# Side-chain swaps in a minibinder against a nucleotidyltransferase domain-containing protein

Target, nucleotidyltransferase domain-containing protein: MPSQLDLDFARRLGDAARQRYPAERIEIRLFGSRARGDHHEHSDLDVLVLRDGEDRDTRTALLDLGWDIAYHLELPYPASLQVMSRAHFERLLALETLYARDIQEHGVVI

Starting binder: NEEIEEVIEQFKELRSRFKKKLKEIEEKYPEGSEEFEKKVEFLERFYEKNIEFLEFMLEEIEEEEEKQ

A model of the two together, with the target as the first chain:
């Protein structure tokens, strides 16, 4: 189960991203051990931002936004933030990567 | 291949973002101050974790494509 801090991070990121890019269909998914429930207190926080677009500038801005939020919340553990289009995620799923399968099977949609 | 190239591009973006954020920290806080050190440490942890994840993803893509 993700912690309250994990959920707070994800909700803040989603809210800020949707406010800044209202034409995008932004979806936040938590994945990894925290989403699967086999984590410990200091396990990494793994976050996926799914979007429609693929442009570099928006991806970079979303990564920066996530960094600022993580710092503001003083996350006591490392965070991984991945930003990709739904089309890109579907290609990774078609390749049957462990990454995409774990998110599909155990990801927590925020 | 397009998937590998996409991951490589993300490595470049992370490096560029790290350098930009570090410069912003250097411009705002005195080097050696407590706030400077705290922000740099956090930036480095965040950056290193995201790099590790991209490396893992790249390895997975390369392995799966070799199977196909």
């Amino acid at each position: 189960m993700p912690s309250q801090l994990d959920l707070d991070f994800a909700r803040r990121l989603g809210d800020a991203a949707r406010q800044r890019y209202p034409a995008e269909r932004i979806e936040i998914r938590l994945f990894g051990s925290r989403a699967r429930g086999d984590h410990h207190e200091h396990s990494d926080l793994d976050v996926l931002v799914l979007r429609d677009g693929e442009d570099r500038d928006t991806r970079t801005a979303l990564l920066d936004l996530g960094w600022d939020i993580a710092y503001h919340l003083e996350l006591p553990y490392p965070a991984s933030l991945q930003v990709m289009s739904r089309a890109h995620f579907e290609r990774l799923l078609a390749l049957e990567t462990l990454y995409a399968r774990d998110i599909q099977e155990h990801g927590v949609v925020i | 291949n397009e998937e590998i190239e996409e991951v490589i591009e993300q490595f470049k973006e992370l490096r560029s973002r790290f350098k930009k954020k570090l410069k912003e920290i250097e411009e705002k806080y005195p080097e050696g101050s407590e706030e400077f050190e705290k922000k740099v440490e956090f930036l480095e942890r965040f950056y290193e974790k995201n790099i590790e994840f991209l490396e893992f993803m790249l390895e997975e893509i390369e392995e799966e494509e070799e199977k196909q």

Every structure here is modeled, and every effect on binding is a prediction rather than a measurement.

## Glu60Asp

Is the predicted effect of Glu60Asp on affinity positive, negative, or null? Positive, so this variant replaces the starting binder as the incumbent, the best design so far.

On the binder's second helix, aspartate does what glutamate does: it rests against target Thr97 and Leu98 and hydrogen-bonds to the backbone of Leu98 and Tyr99. The shorter side chain may hold this arrangement with less loss of flexibility. Elsewhere, binder Glu3 reaches target Leu95, and binder Gln10 leaves target Arg59.

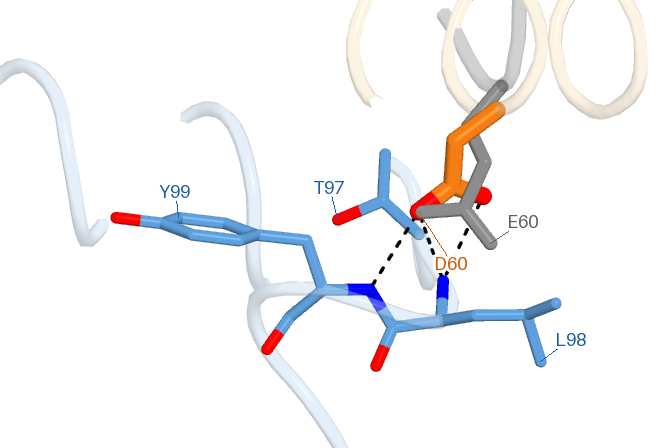
Glu60Asp, with the old side chain gray, the new one orange, and target Thr97, Leu98 and Tyr99 blue. Only one of the repeated predictions is pictured each time, with dashes for its possible hydrogen bonds; a bond that most other predictions lack is treated as absent in the text.

## Glu13Asp/Phe53Ile

Does the Glu13Asp/Phe53Ile variant retain less predicted affinity than the incumbent? No, it holds more, and both swaps carry forward.

On the first helix, binder Asp13 preserves the salt bridges to target Arg56 and Arg59 and adds contact with Thr60. On the second, binder Ile53 stays against target Ser80 and Gln82 but gives up the ring's contacts with Phe31 and Tyr99. An aromatic ring seems dispensable here, though neither swap can be credited alone.

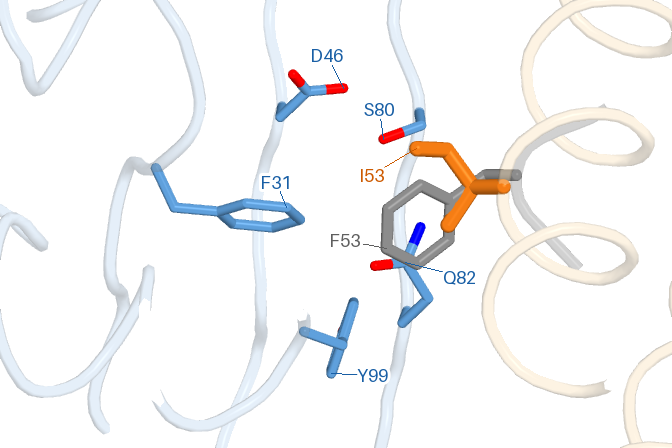
Phe53Ile beside target Phe31, Ser80, Gln82 and Tyr99.

## Phe46Trp

What happens to affinity when Phe46Trp enters the binder? Predicted affinity rises, making this the incumbent.

Phenylalanine, midway along the second helix, touches target Trp67 and Ala79. Tryptophan keeps both and also reaches Gly66, Ala70 and Leu81, so its larger ring probably fills this nonpolar patch more completely.

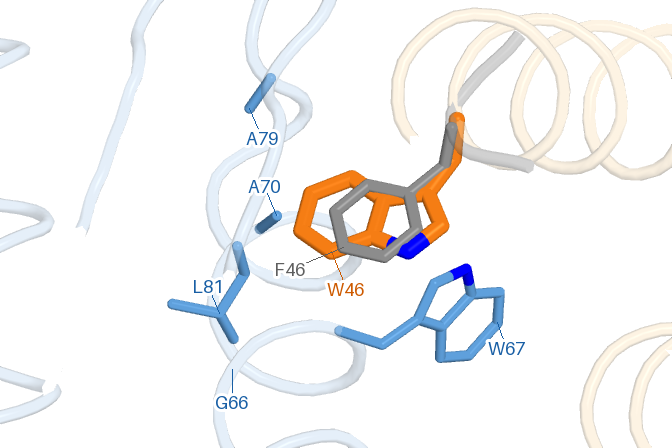
Phe46Trp among target Gly66, Trp67, Ala70, Ala79 and Leu81.

## Phe42His

Is the modeled effect of Phe42His on affinity positive, negative, or null? Strongly negative, and the incumbent stands.

Binder Phe42, a turn from Trp46, lies against target Ala70, Tyr71 and Glu74, whereas histidine only grazes Leu75. In these surroundings, the smaller, more polar ring apparently cannot replace that packing.

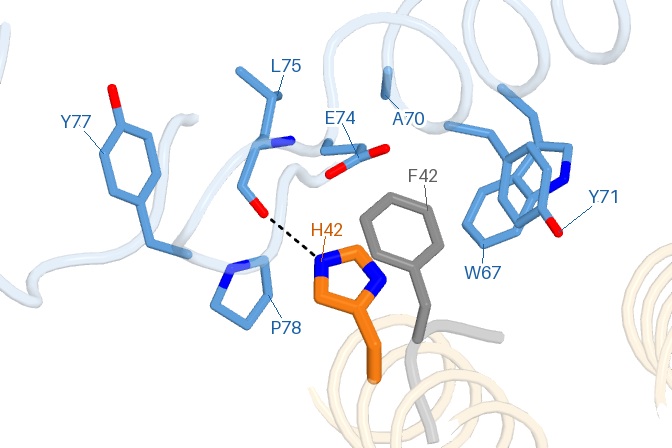
Phe42His near target Ala70, Tyr71, Glu74 and Leu75.

## Glu9Asp/Gln68Phe

Does Glu9Asp/Gln68Phe leave less predicted affinity than the incumbent has? No, about the same, and neither swap is kept.

Binder Asp9, on the first helix, maintains the salt bridge to target Arg56 and adds one to Arg59. At the binder's tail, Gln68 brushes target Leu95, while phenylalanine finds no lasting partner. An added salt bridge need not improve a design.

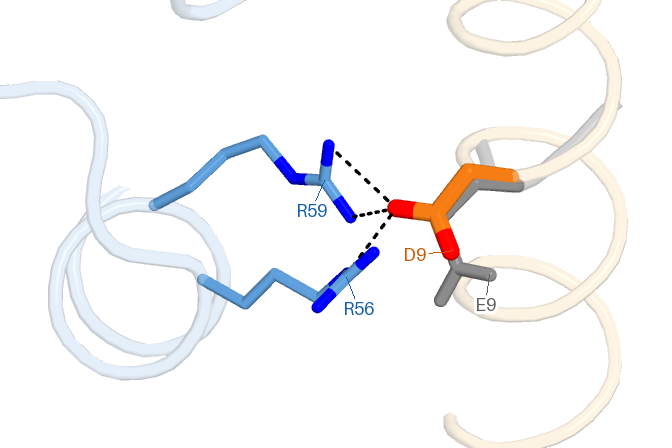
Glu9Asp with target Arg56 and Arg59.

## Arg17Glu/Met57Val

What happens to affinity with Arg17Glu/Met57Val? It holds roughly steady in the prediction, so the incumbent remains.

On the first helix, binder Arg17 touches target Thr60 and Leu63; glutamate instead sits against the similarly charged Asp64. On the second, binder Val57 keeps methionine's contact with target Tyr99 but loses Gln82. Binder Asp13 picks up salt bridges to target Arg56 and Arg59, absent from the incumbent's model, which may offset these costs.

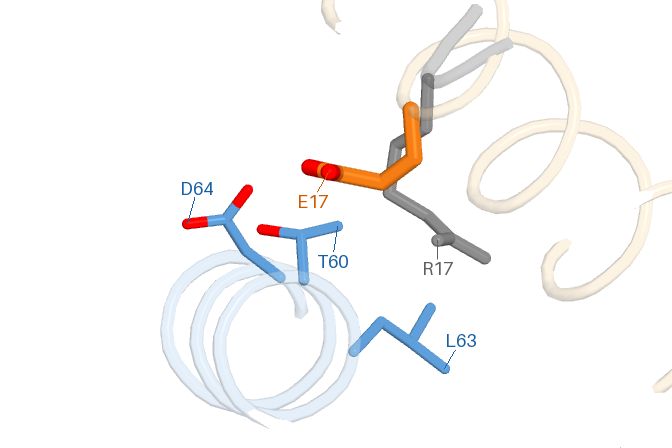
Arg17Glu beside target Thr60, Leu63 and Asp64.

## Glu3Leu/Lys39Arg

Is the expected effect of Glu3Leu/Lys39Arg on affinity positive, negative, or null? Positive, and both swaps join the incumbent.

Near the binder's N-terminus, Leu3 trades a hydrogen bond to target His88 and a salt bridge to Arg91 for nonpolar contact with Leu92. On the second helix, binder Arg39 stays against target Tyr71, losing lysine's hydrogen bond but pairing with Glu74. Either change, or both, could supply the gain.

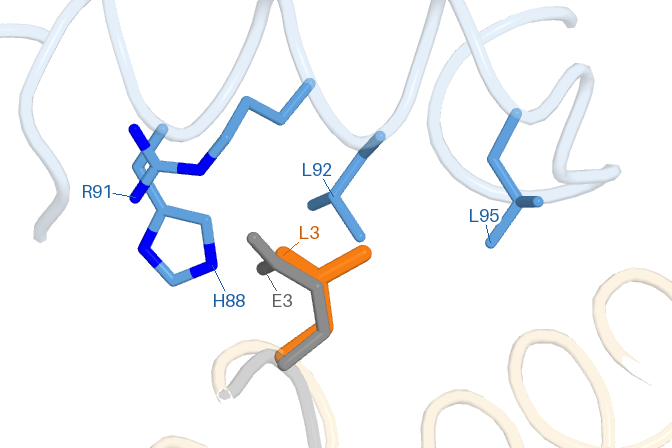
Glu3Leu near target His88, Arg91, Leu92 and Leu95.

## Leu3Arg/Arg45Phe

Does the Leu3Arg/Arg45Phe variant retain less predicted affinity than the incumbent? Yes, far less, and it is dropped.

In the incumbent, binder Leu3 meets target Leu92, and binder Arg45, on the second helix, skims target Pro78. The variant cannot be placed reliably on the target, so its contacts are unknown. Repulsion between binder Arg3 and target Arg91 is plausible, but Arg45Phe could also be responsible.

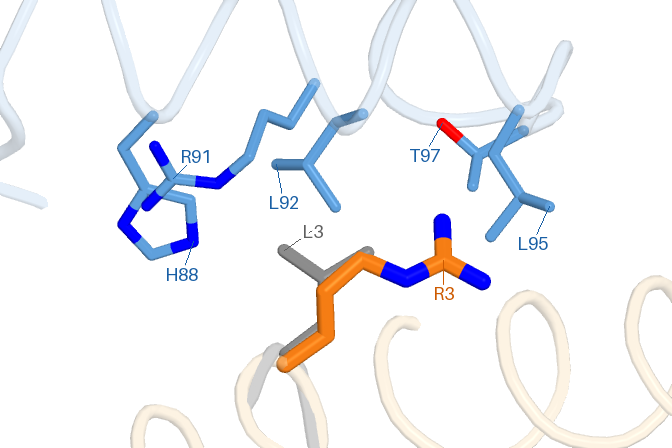
Leu3Arg, with the variant laid onto the earlier design's pose, near target His88, Arg91 and Leu92.

## Glu65Leu

What happens to affinity when Glu65Leu is introduced? Computed affinity hardly moves, and glutamate stays.

Both side chains touch target Leu95 from the end of the binder's second helix. A more hydrophobic residue finds no new partner there, suggesting a tolerant position.

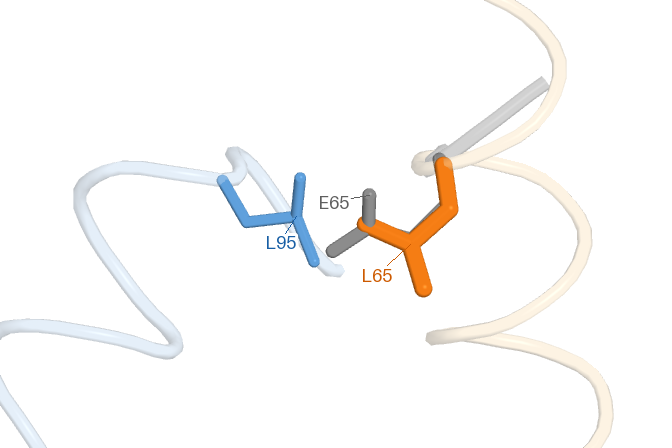
Glu65Leu beside target Leu95.

## Leu3Tyr/Glu6Arg

Is the predicted effect of Leu3Tyr/Glu6Arg on affinity positive, negative, or null? Strongly negative, so both first-helix swaps are discarded.

Binder Tyr3 leaves target Leu92 for His88 and Arg91, hydrogen-bonding to the latter. Binder Arg6 still touches target His88 but forms its salt bridge with Glu54 instead of Arg59. Farther away, binder Lys21 loses its bridge to target Asp64. Lost nonpolar packing and extra positive charge near the target's arginines may both hurt.

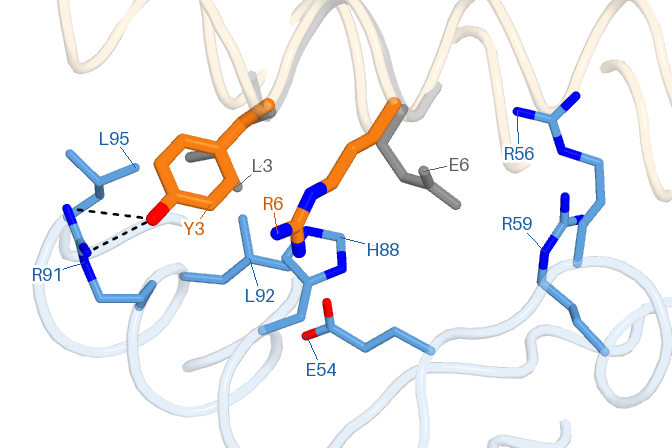
Leu3Tyr/Glu6Arg with target Glu54, Arg59, His88, Arg91 and Leu92.

## Glu9Asp/Glu65Lys

Is Glu9Asp/Glu65Lys expected to bind more weakly than the incumbent? No, about equally, and the incumbent is unchanged.

Binder Asp9 again bridges to target Arg59 as well as Arg56. Binder Lys65 touches target Leu95 just as glutamate and leucine do, so charge seems to matter little at that position.

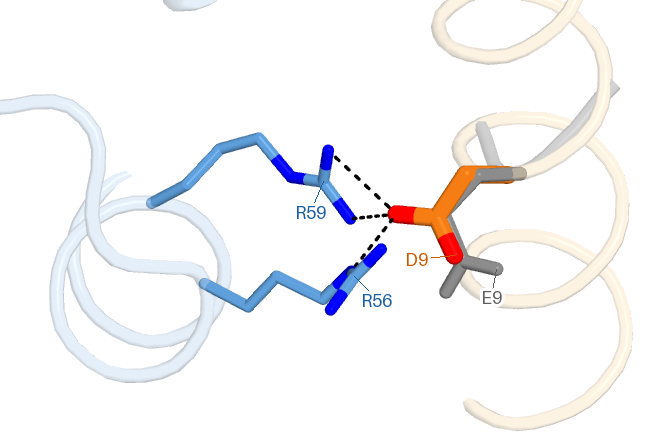
Glu9Asp next to target Arg56 and Arg59.

## Phe42His, with Leu3 and Arg39 present

What happens to affinity when Phe42His enters the current incumbent? Predicted affinity falls, and the swap is not kept.

Binder Phe42 now touches target Trp67, Ala70, Tyr71, Glu74 and Leu75, while histidine retains only Trp67. Lost packing is again the likely cost.

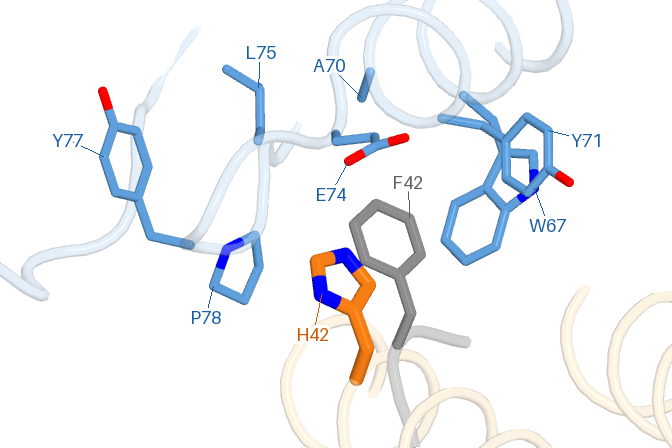
Phe42His among target Trp67, Ala70, Tyr71, Glu74 and Leu75.

## Phe42His/Leu43Asn

Is the computed effect of Phe42His/Leu43Asn on affinity positive, negative, or null? Positive, and the pair carries forward.

Binder His42 keeps phenylalanine's contacts with target Trp67, Ala70 and Tyr71, gives up Glu74 and Leu75, and hydrogen-bonds to the Trp67 backbone. Binder Asn43 touches target Trp67, as leucine does, and adds a hydrogen bond to it.

Only Leu43Asn separates this variant from the previous one, so asparagine makes the difference when histidine is present, perhaps by letting the ring settle against the target. Its effect without histidine is untested.

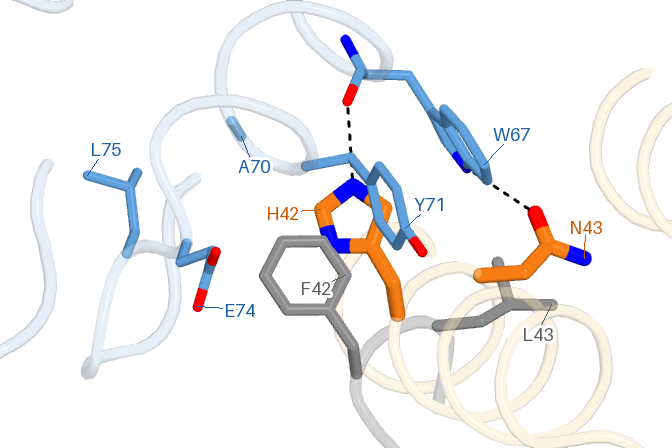
Phe42His/Leu43Asn beside target Trp67, Ala70 and Tyr71.

## Glu35Lys/Ile61Gly

Does Glu35Lys/Ile61Gly retain less modeled affinity than the incumbent? Yes, far less, and it is set aside.

Early in the second helix, binder position 35 merely exchanges a glancing contact with target Tyr71 for one with Glu74. Near the other end, glycine removes binder Ile61's packing against target Leu92 and Leu95, and binder Leu3 loses Leu92 too. Glycine also tends to destabilize helices, making it the likelier cause, although it is not tested alone.

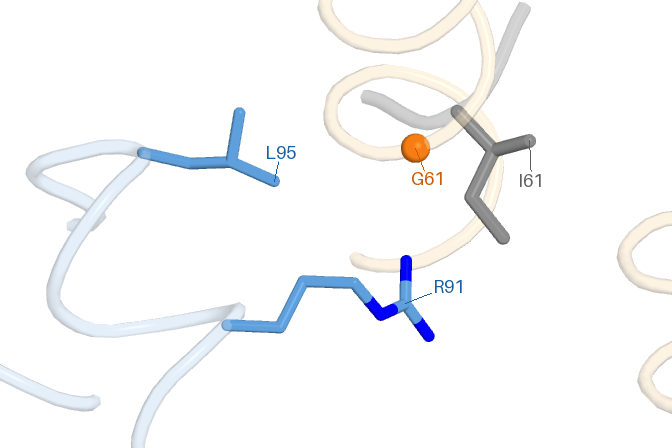
Ile61Gly, with the old binder laid onto the new pose, near target Arg91 and Leu95.

## Ile61Val

What happens to affinity with Ile61Val? It is predicted to stay about level, so isoleucine remains.

Valine loses target Leu92 but still meets Leu95. A smaller nonpolar side chain appears sufficient here.

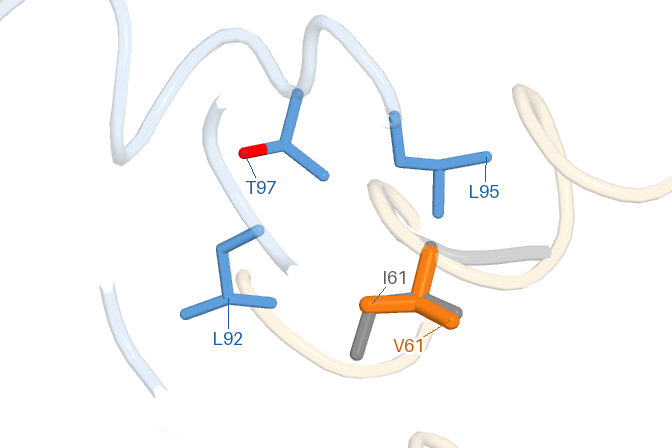
Ile61Val with target Leu92, Leu95 and Thr97.

## Arg17Met/Ile61Met

Is the predicted effect of Arg17Met/Ile61Met on affinity positive, negative, or null? Essentially null, and the incumbent stands.

Binder Met17 gives up arginine's contact with target Thr60 and salt bridge to Asp64, lying against Leu63 and Asp64 instead. Binder Lys21 gains bridges to target Asp64 and Asp68, possibly compensating. Binder Met61 covers target Leu92 and Leu95, as isoleucine does.

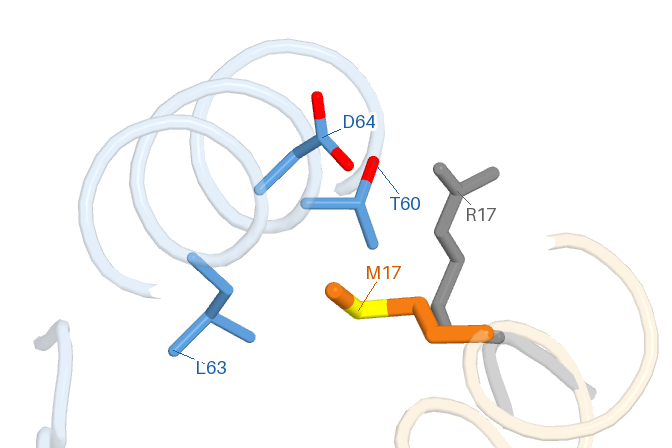
Arg17Met near target Thr60, Leu63 and Asp64.

## What this target wants from a binder

The best design overall carries Glu3Leu/Glu13Asp/Lys39Arg/Phe42His/Leu43Asn/Phe46Trp/Phe53Ile/Glu60Asp. It is predicted to bind far better than the starting binder, and its interface is modeled with confidence.

Final binder: NELIEEVIEQFKDLRSRFKKKLKEIEEKYPEGSEEFEKRVEHNERWYEKNIEILEFMLEDIEEEEEKQ

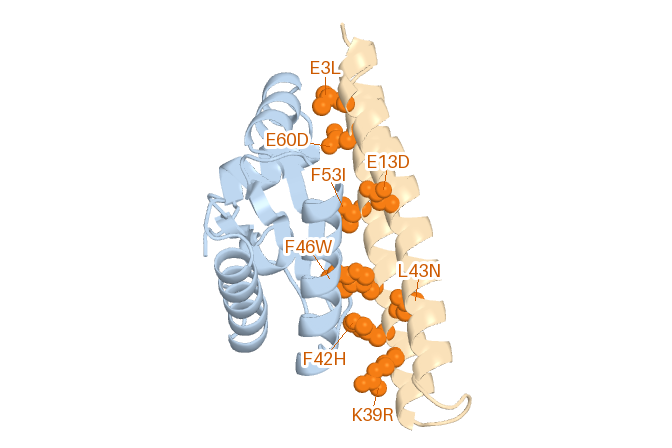
The final complex, with the target pale blue, the binder pale orange, and side chains that differ from the start as orange spheres.

The predictions favor close packing around target Trp67, Ala70 and Tyr71. The binder supplies it with a large aromatic at position 46 and the hydrogen-bonding pair His42 and Asn43, flanked by Arg39. They also favor a short acid at binder position 60, facing the backbone of target Leu98 and Tyr99.

Target Leu92 and Leu95 appear to suit nonpolar partners: leucine at binder position 3, and isoleucine, valine or methionine at 61. Binder Asp13 pairs with target Arg56 and Arg59, while binder Ile53 rests on the target strand bearing Ser80 and Gln82. Binder Leu3, Asp13, Arg39 and Ile53 all arrive in paired swaps, so their individual worth is uncertain. Binder positions 9, 17, 57, 65 and 68 tolerate the swaps tried, without predicted gain.

The predictions disfavor binder His42 without Asn43, along with the variants that put glycine at 61 or bring arginine to position 3 or 6, close to the target's own arginines.